# A helical minibinder against a bacterial squalene cyclase

The starting design is a 74-residue, three-helix minibinder that lies against a mostly helical surface of a bacterial squalene cyclase. All structures and binding effects described here come from computation, not from laboratory measurement.

Target sequence: MTDCGSVIDWLLDSDPSIRWQVKRDLLDAQESEWRVERAKVETEGWGARLLSYQDEDGQWAGGSFVPADFEPREWKERGQPWTATCFSLTQLRELGLDPASDRAARTVELIGANSRWDEGGQPYWEGEIEECINGRTVADGAYFGVDVSPIVARLIDER

Starting design: MTKEEEIEAILEEALEFIRNTPNHYKIAELFDIILLKLIFLGDDDIFESFKLYSKYKKKYLSEYREILEEVEND

In silico complex, binder last:
């Protein structure tokens, strides 16, 4: 049986997105120590790979929720892929891309300028019609420092 | 054994380990981090890994709450 210290060592032998969370949340390391690890999320490992798929307009897969190359028959057999902008932005939050970084700021700015919801065509940060999508969008926007109060107001007014 | 069955077996073993460590007040965080590693480590398709991670996080919500309540009373 592996003890708690052995599990921690196993987790620390991982991607930067794992290491910074272990240090902050499980080891209560000093802010400077886990911030060094979190900064690596942008440039190493899984976070860097996710960012490498980002298009120059700030989007992933050419769409907010549905990829631009959507093939209905293919998705019926394989399920809907989570490759588009809203899923990728949530993934960056879960991995811990530093919300204060220049990359994060540029990403949310570009998404606001260029990304539109398939239902209704409105700008990304004005929110979608669906409550579940807007709940994710509020969580992501709040993490990255976007003013999400218009979306929050819509959610409250509609329910 | 499928990948999902392997993940479930490891998570159930981790749950049992955590349940026997009553002073660990960070149970929910530990579970979330273990799950993140397990899902992403075994696949080069980062998008499918995140999709699977989301599924298991939702699945274990009630187990997290029960363990967290037991630990918070320390």

Binder helix 2 covers the target's W10, L11, I18, V22 and L26. Helix 3 reaches the target's W46, L50, W82 and Q91, while helix 1 touches its N-terminus. Each variant is built on the best design so far and compared with it. Substitutions always refer to the binder.

## The central helix and its neighbors

Is the E29R+I33P+L36V+F47L variant predicted to be a stronger binder? E29 touches target D25, I33 the patch around target L11 and V22, L36 target I18, and F47 target L50, Y53 and T83.

No, it is predicted to be much weaker, and no reliable binding arrangement emerges. Proline may disrupt helix 2, though the other substitutions could contribute.

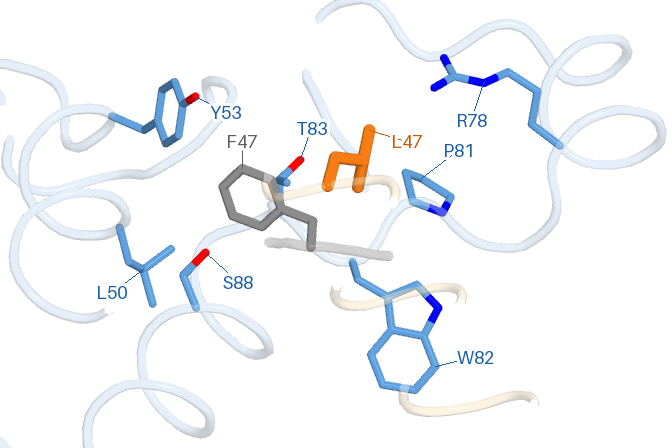
F47L near target L50, Y53 and T83, with the old side chain gray, the new one orange and target residues blue. Here and below, any dashes link polar atoms that lie close in one sampled model; the discussion ignores those that don't recur across predictions.

Does D32K+I33L lose or gain predicted affinity? D32 sits near the like-charged target E94, and I33 lies against target L11, I18, Q21, V22 and L26.

It gains predicted affinity, and both substitutions are kept. K32 hydrogen-bonds to target Q21, while L33 retains target L11, Q21 and V22. Relief of the charge repulsion is a plausible reason.

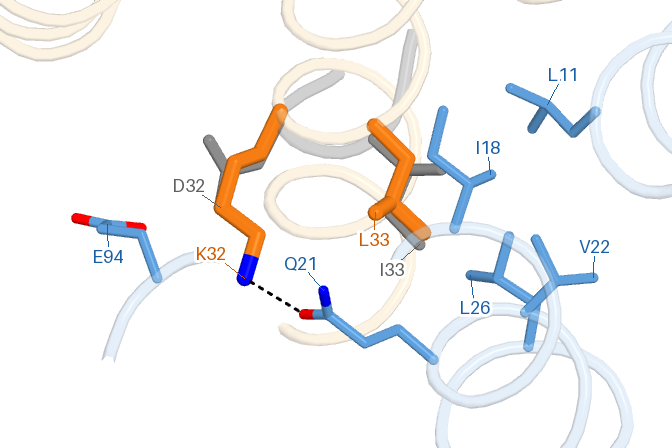
I33L and D32K with target L11, Q21, V22 and E94.

Is F17Y+L33Y+F47Y+K51R likely to gain or lose affinity? F17 touches target C4, L33 the patch around target V22, and F47 target L50, Y53, W60 and T83. K51 rests on target W82 and bonds to the backbone of target Q80.

It is likely to lose affinity. Y33 and Y47 hydrogen-bond to target D25 and S88 respectively, but Y17 only grazes target C4, and the bonds from K32 and position 51 disappear. The new hydroxyls may not repay that disturbance.

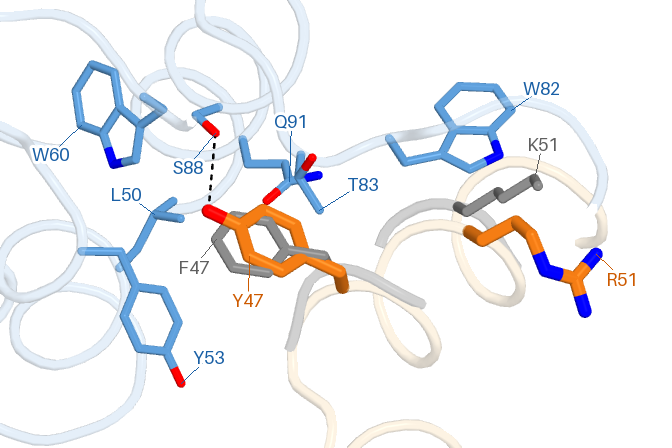
F47Y and K51R with target Y53, W82 and S88.

Is L36Q+K37W+L38I+F50L a stronger or weaker binder in the model? L36 touches target I18 and W46, L38 target W10, and F50 target W82, T90, Q91 and E94. K37 hydrogen-bonds to the backbone of target W10 and D13.

It is modelled as far weaker, with no dependable placement on the target. Tryptophan probably cannot reproduce lysine's backbone bonds, although its effect is not isolated.

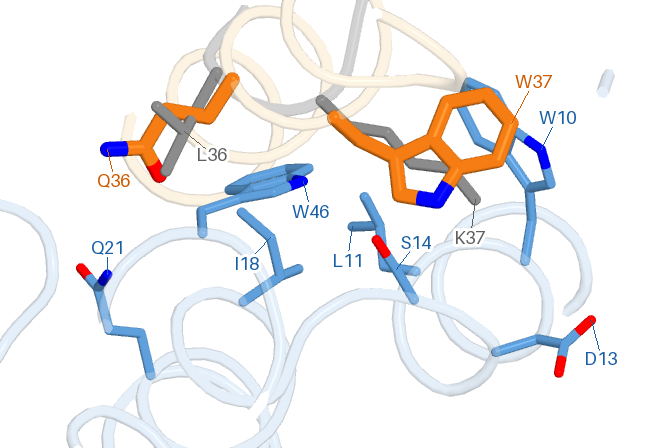
K37W and L36Q with target W10, D13, I18 and W46.

Is N20E+K32Y+L33E+K37R expected to bind more strongly? N20 has no lasting contact, K32 bonds to target Q21, L33 covers target L11 and V22, and K37 holds the target backbone.

No, it is expected to be much weaker. The binder shifts, E20 and Y32 find no steady partner, E33 barely reaches the target, and R37 rests on target W46 without the backbone bonds. A carboxylate at 33 probably suits that greasy patch poorly.

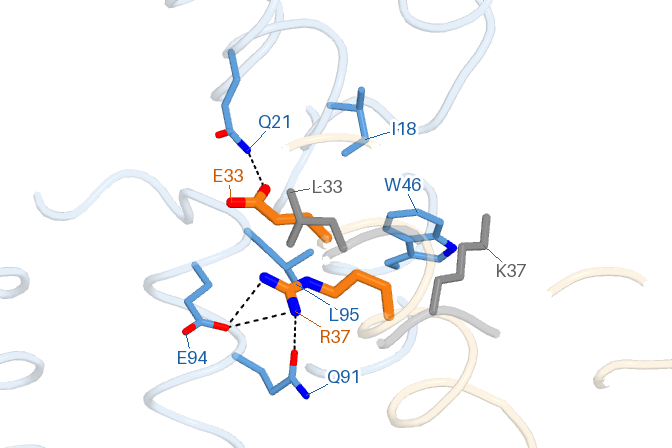
K37R and L33E near target I18, Q21 and W46, with the old binder laid onto the new pose.

## Along helices 2 and 3

Does Y25R+E29A+L30Y+K51R lose or gain computed affinity? Y25 makes no steady contact, E29 lies by the acidic target D25, L30 touches target L26, and K51 meets target Q80 and W82.

It gains computed affinity, and all four are carried forward. A29 touches target L26, Y30 spans target V7 and L26, and K32 now forms a salt bridge with target E94. R25 stays free, and R51 stays on target W82. Less repulsion and broader packing may both help.

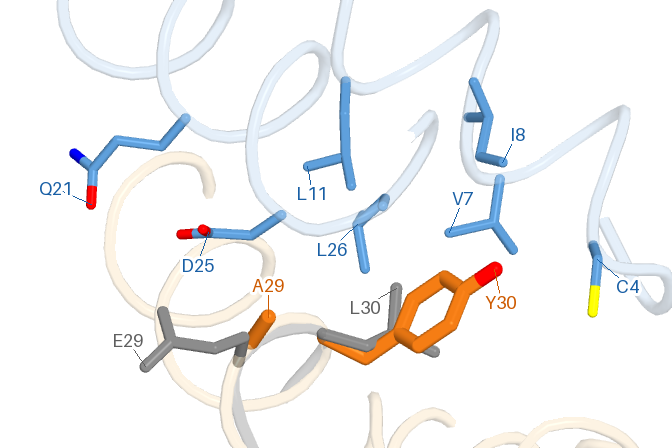
L30Y and E29A with target V7, D25 and L26.

Is E8D+S54E likely to gain or lose affinity? E8 has no stable partner, and S54 touches target W82.

Likely neither, as predicted affinity holds, and the variant is set aside. D8 remains free, while E54 adds a salt bridge to target R136. An exposed ion pair may barely offset the cost of displacing water.

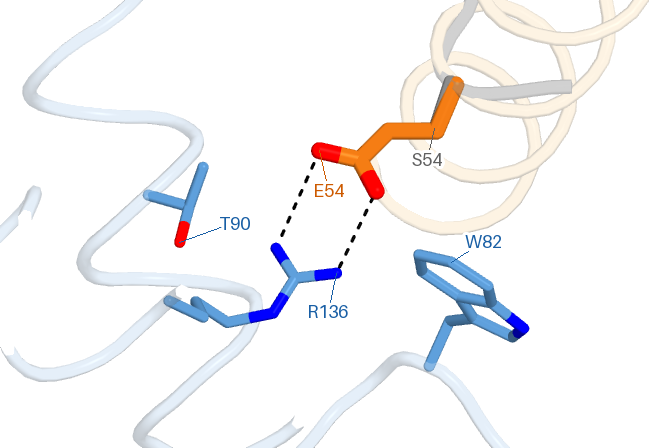
S54E with target W82 and R136.

Is A29G+K37D predicted to be stronger or weaker? A29 touches target L26, and K37 bonds to the backbone of target W10 and D13.

The prediction is much weaker. G29 scarcely reaches target L26. D37 bonds to target S14 but loses both backbone bonds, as expected of a carboxylate, which cannot donate to carbonyls. Glycine may also loosen the helix.

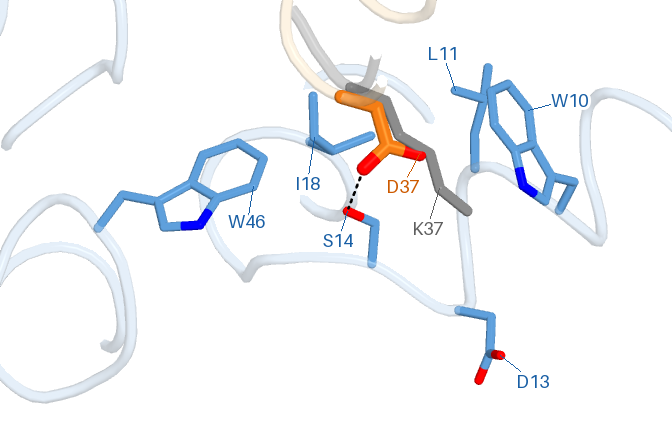
K37D with target W10, D13 and S14.

Is D43Y+I46F+F50I+R51F a stronger binder in the model? D43 grazes target R49, I46 touches target R49 and L50, F50 spans target W82 to E94, and R51 rests on target W82.

No, it is modelled as weaker. F46 adds target W46 and F51 keeps target W82, but Y43 makes no steady contact and I50 reaches only target L50 and Q91. K32 also loses target E94, which may outweigh the added packing.

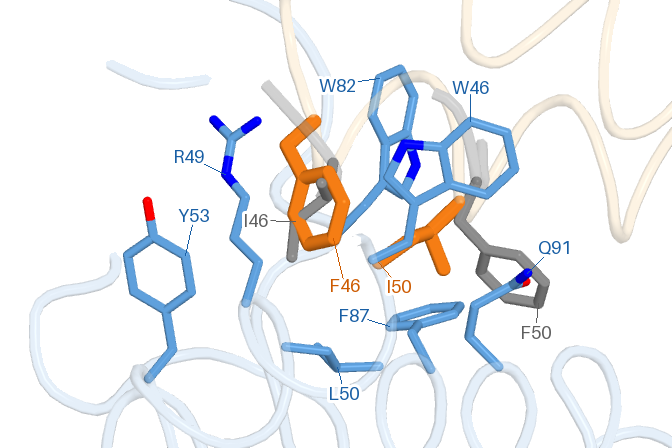
I46F and F50I with target W46, L50 and Q91.

Does P22K+L36V+D43N+F50M lose or gain predicted affinity? P22 and D43 graze target C4 and R49 respectively. L36 touches target I18 and L95, and F50 target W82, T90, Q91 and E94.

It gains predicted affinity and becomes the best design so far. K22 is free, V36 touches target I18 and W46, and the backbone of N43 bonds to target R49. M50 settles against target L50, F87 and Q91, perhaps because its flexible, unbranched chain fits there. No single substitution can take the credit.

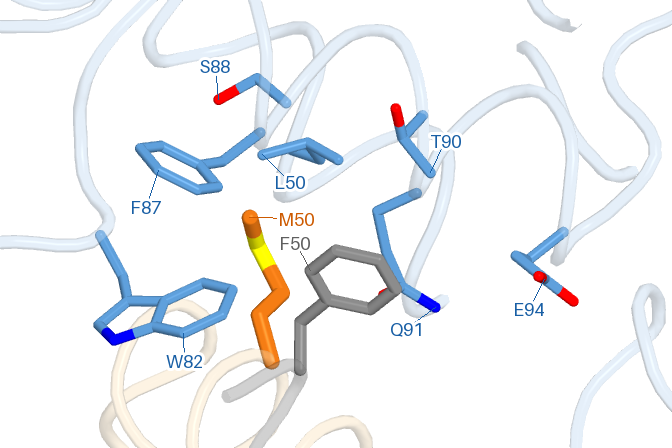
F50M with target L50, F87 and Q91.

## The nonpolar face and its rim

Is F17L+I46Q likely to gain or lose affinity? F17 covers target C4 and V7, and I46 sits among target W46, R49, L50 and Y53.

A loss is likely. The binder shifts, L17 keeps only target C4, and Q46 moves to target T83. A polar amide is probably a poor match for the pocket isoleucine filled.

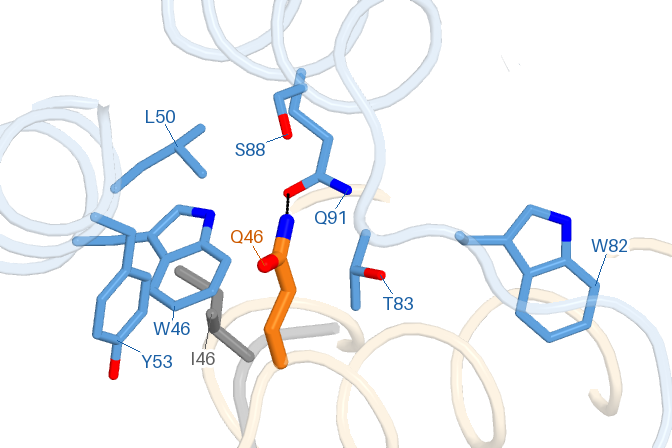
I46Q with target W46, L50 and T83.

Is L38V+Y53W expected to be stronger or weaker? L38 lies on target W10, and binder Y53 both packs against and hydrogen-bonds to target E94.

It is expected to be weaker. V38 hardly reaches target W10, and W53 keeps the hydrogen bond without the packing. Both sites appear to fit less closely.

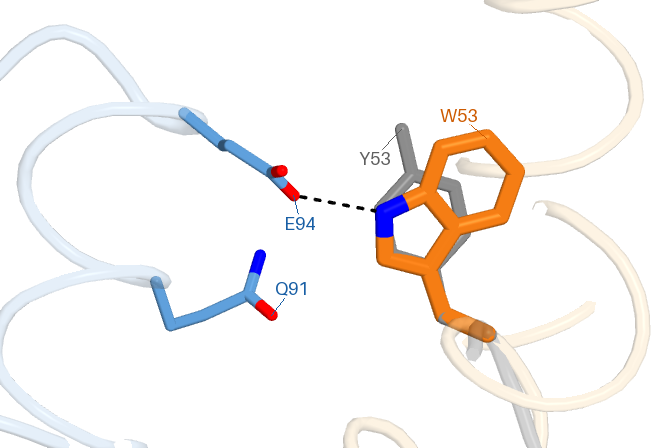
Y53W with target Q91 and E94.

Is Y30F+M50L predicted to be a stronger binder? Y30 covers target V7, I8, L11 and L26, and M50 touches target L50, F87 and Q91.

No, it is predicted to be far weaker. F30 trades target I8 for C4, binder L50 retains only target Q91, and N43 loses its bond. Branched leucine may lack methionine's reach, though the missing tyrosine hydroxyl could also matter.

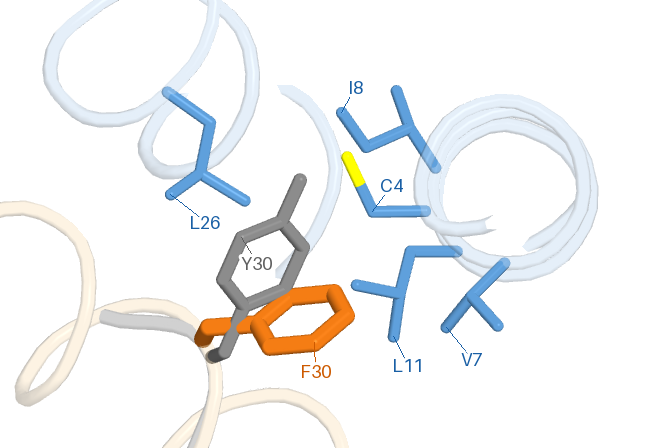
Y30F with target C4, V7, I8 and L11.

Does F17H+K26Y+Y30F+R51Q lose or gain modelled affinity? F17 touches target C4 and V7, K26 target L26, Y30 the stretch from target V7 to L26, and R51 target W82.

It loses modelled affinity. Y26 and Q51 keep their partners, and H17 bonds to the backbone of target T2 and D3. However, H17 leaves target V7, and F30 leaves target I8 and L11. The new polar contacts may not compensate for that lost packing.

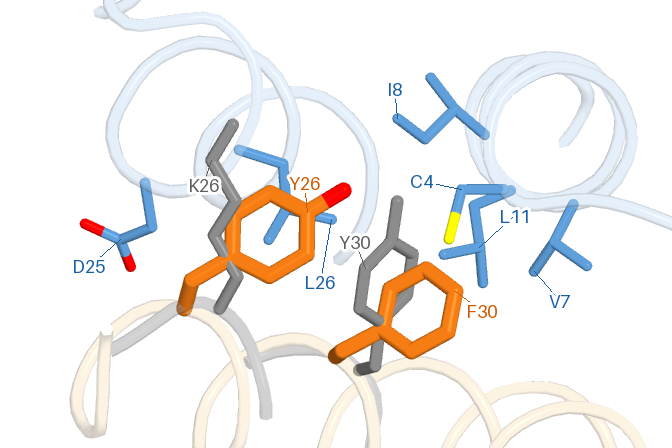
Y30F and K26Y with target V7, L11 and L26.

## The connecting loop and flanking helices

Is L41A+V71A likely to gain or lose affinity? L41, in the loop, brushes target W46, and V71 has no steady contact.

It is likely to gain affinity, and both alanines are kept. Their contacts are essentially unchanged, and K37 loses its touch on target L11, so the interface does not explain the gain.

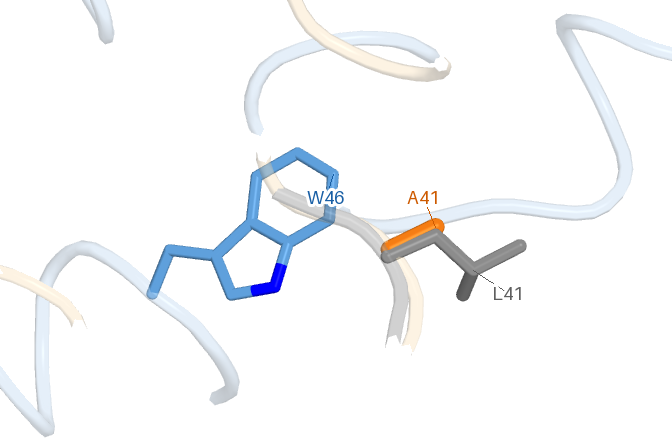
L41A beside target W46.

Is I34T+K37L+I46S+F47Y computed to be stronger or weaker? I34 covers target V7, W10 and L11, and K37 holds the target backbone. I46 and F47 share target L50 and Y53.

It is computed to be much weaker, with no convincing bound arrangement. Small polar residues replace two hydrophobic ones, and leucine's side chain cannot hydrogen-bond, so both helices probably lose their grip.

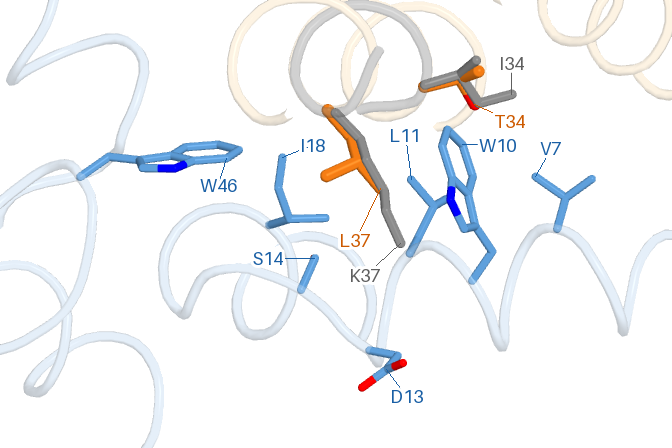
K37L and I34T with target V7, W10, L11 and D13.

Is E13Q+A29H+N43R+D44A expected to be a stronger binder? E13 is free, A29 touches target L26, the backbone of N43 bonds to target R49, and D44 grazes that arginine.

No, it is expected to be far weaker. H29 loses target L26 and Y30 loses target I8, while the other substituted positions keep their roles. Extra positive charge near target R49 may hurt, but the contacts hardly explain so large a drop.

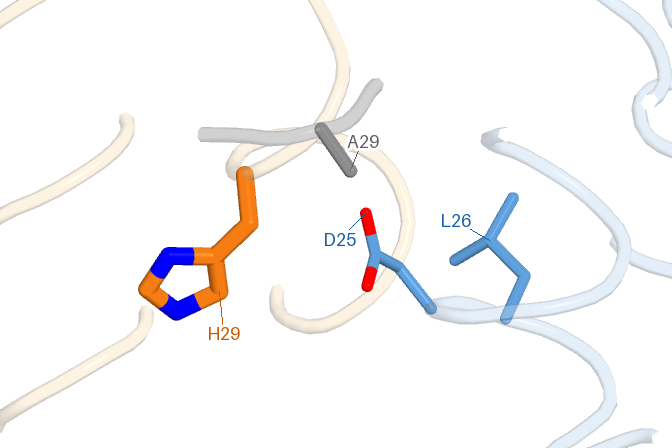
A29H near target D25 and L26.

Does Y30F+I46M+F47Y+Y53R lose or gain predicted affinity? Y30 covers target V7, I8, L11 and L26, I46 and F47 share target L50 and Y53, and binder Y53 bonds to target E94.

It loses a great deal of predicted affinity. F30 and M46 keep their predecessors' contacts, but Y47 leaves target L50. R53 forms a salt bridge with target E94 while K32 loses it, suggesting that the two cations compete for one partner.

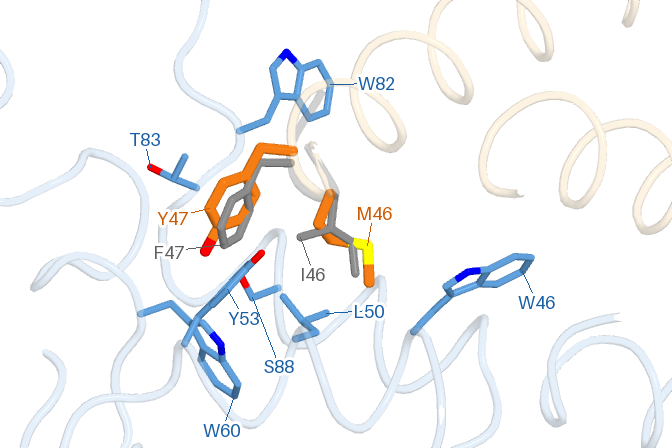
F47Y and I46M with target W46, L50, Y53 and T83.

## What this target wants

The best design overall combines P22K, Y25R, E29A, L30Y, D32K, I33L, L36V, L41A, D43N, F50M, K51R and V71A. It is predicted to bind far better than the start, with a confidently modelled interface.

Final design: MTKEEEIEAILEEALEFIRNTKNHRKIAAYFKLILVKLIFAGNDDIFESMRLYSKYKKKYLSEYREILEEAEND

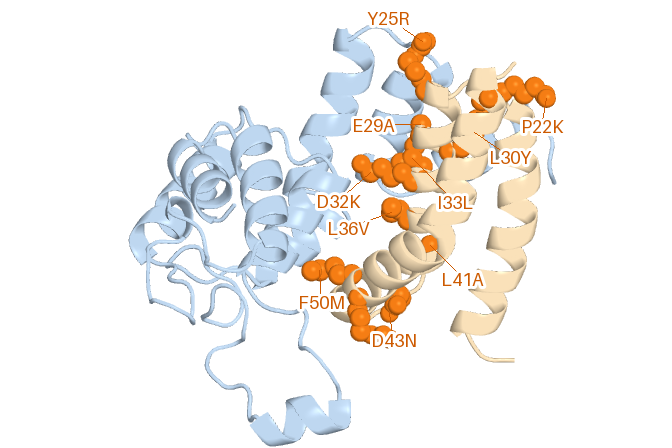
The whole final complex, with the target pale blue, the binder pale orange and side chains that differ from the start as orange spheres.

Most substitutions came in groups, so preferences at single positions are inferences. The predictions favor a broad hydrophobic face. Binder F17, Y30, L33, I34 and L38 cover the target's early helices, with a small A29 beside target L26. Binder V36, F40, I46, F47 and a flexible M50 cover the region around target W46, L50 and Q91.

They also favor a few well-placed polar groups on the binder: K37 bonding to the backbone of target W10 and D13, the backbone at 43 meeting target R49, and K32, Y53 and K57 around target E94.

The predictions argue against acids facing target D25 or E94, proline or glycine in helix 2, and polar replacements at binder positions 33, 34 and 46. Every variant that replaces K37, Y30 or F47 is predicted to bind less well, and an added hydrogen bond or salt bridge does not by itself ensure a predicted gain.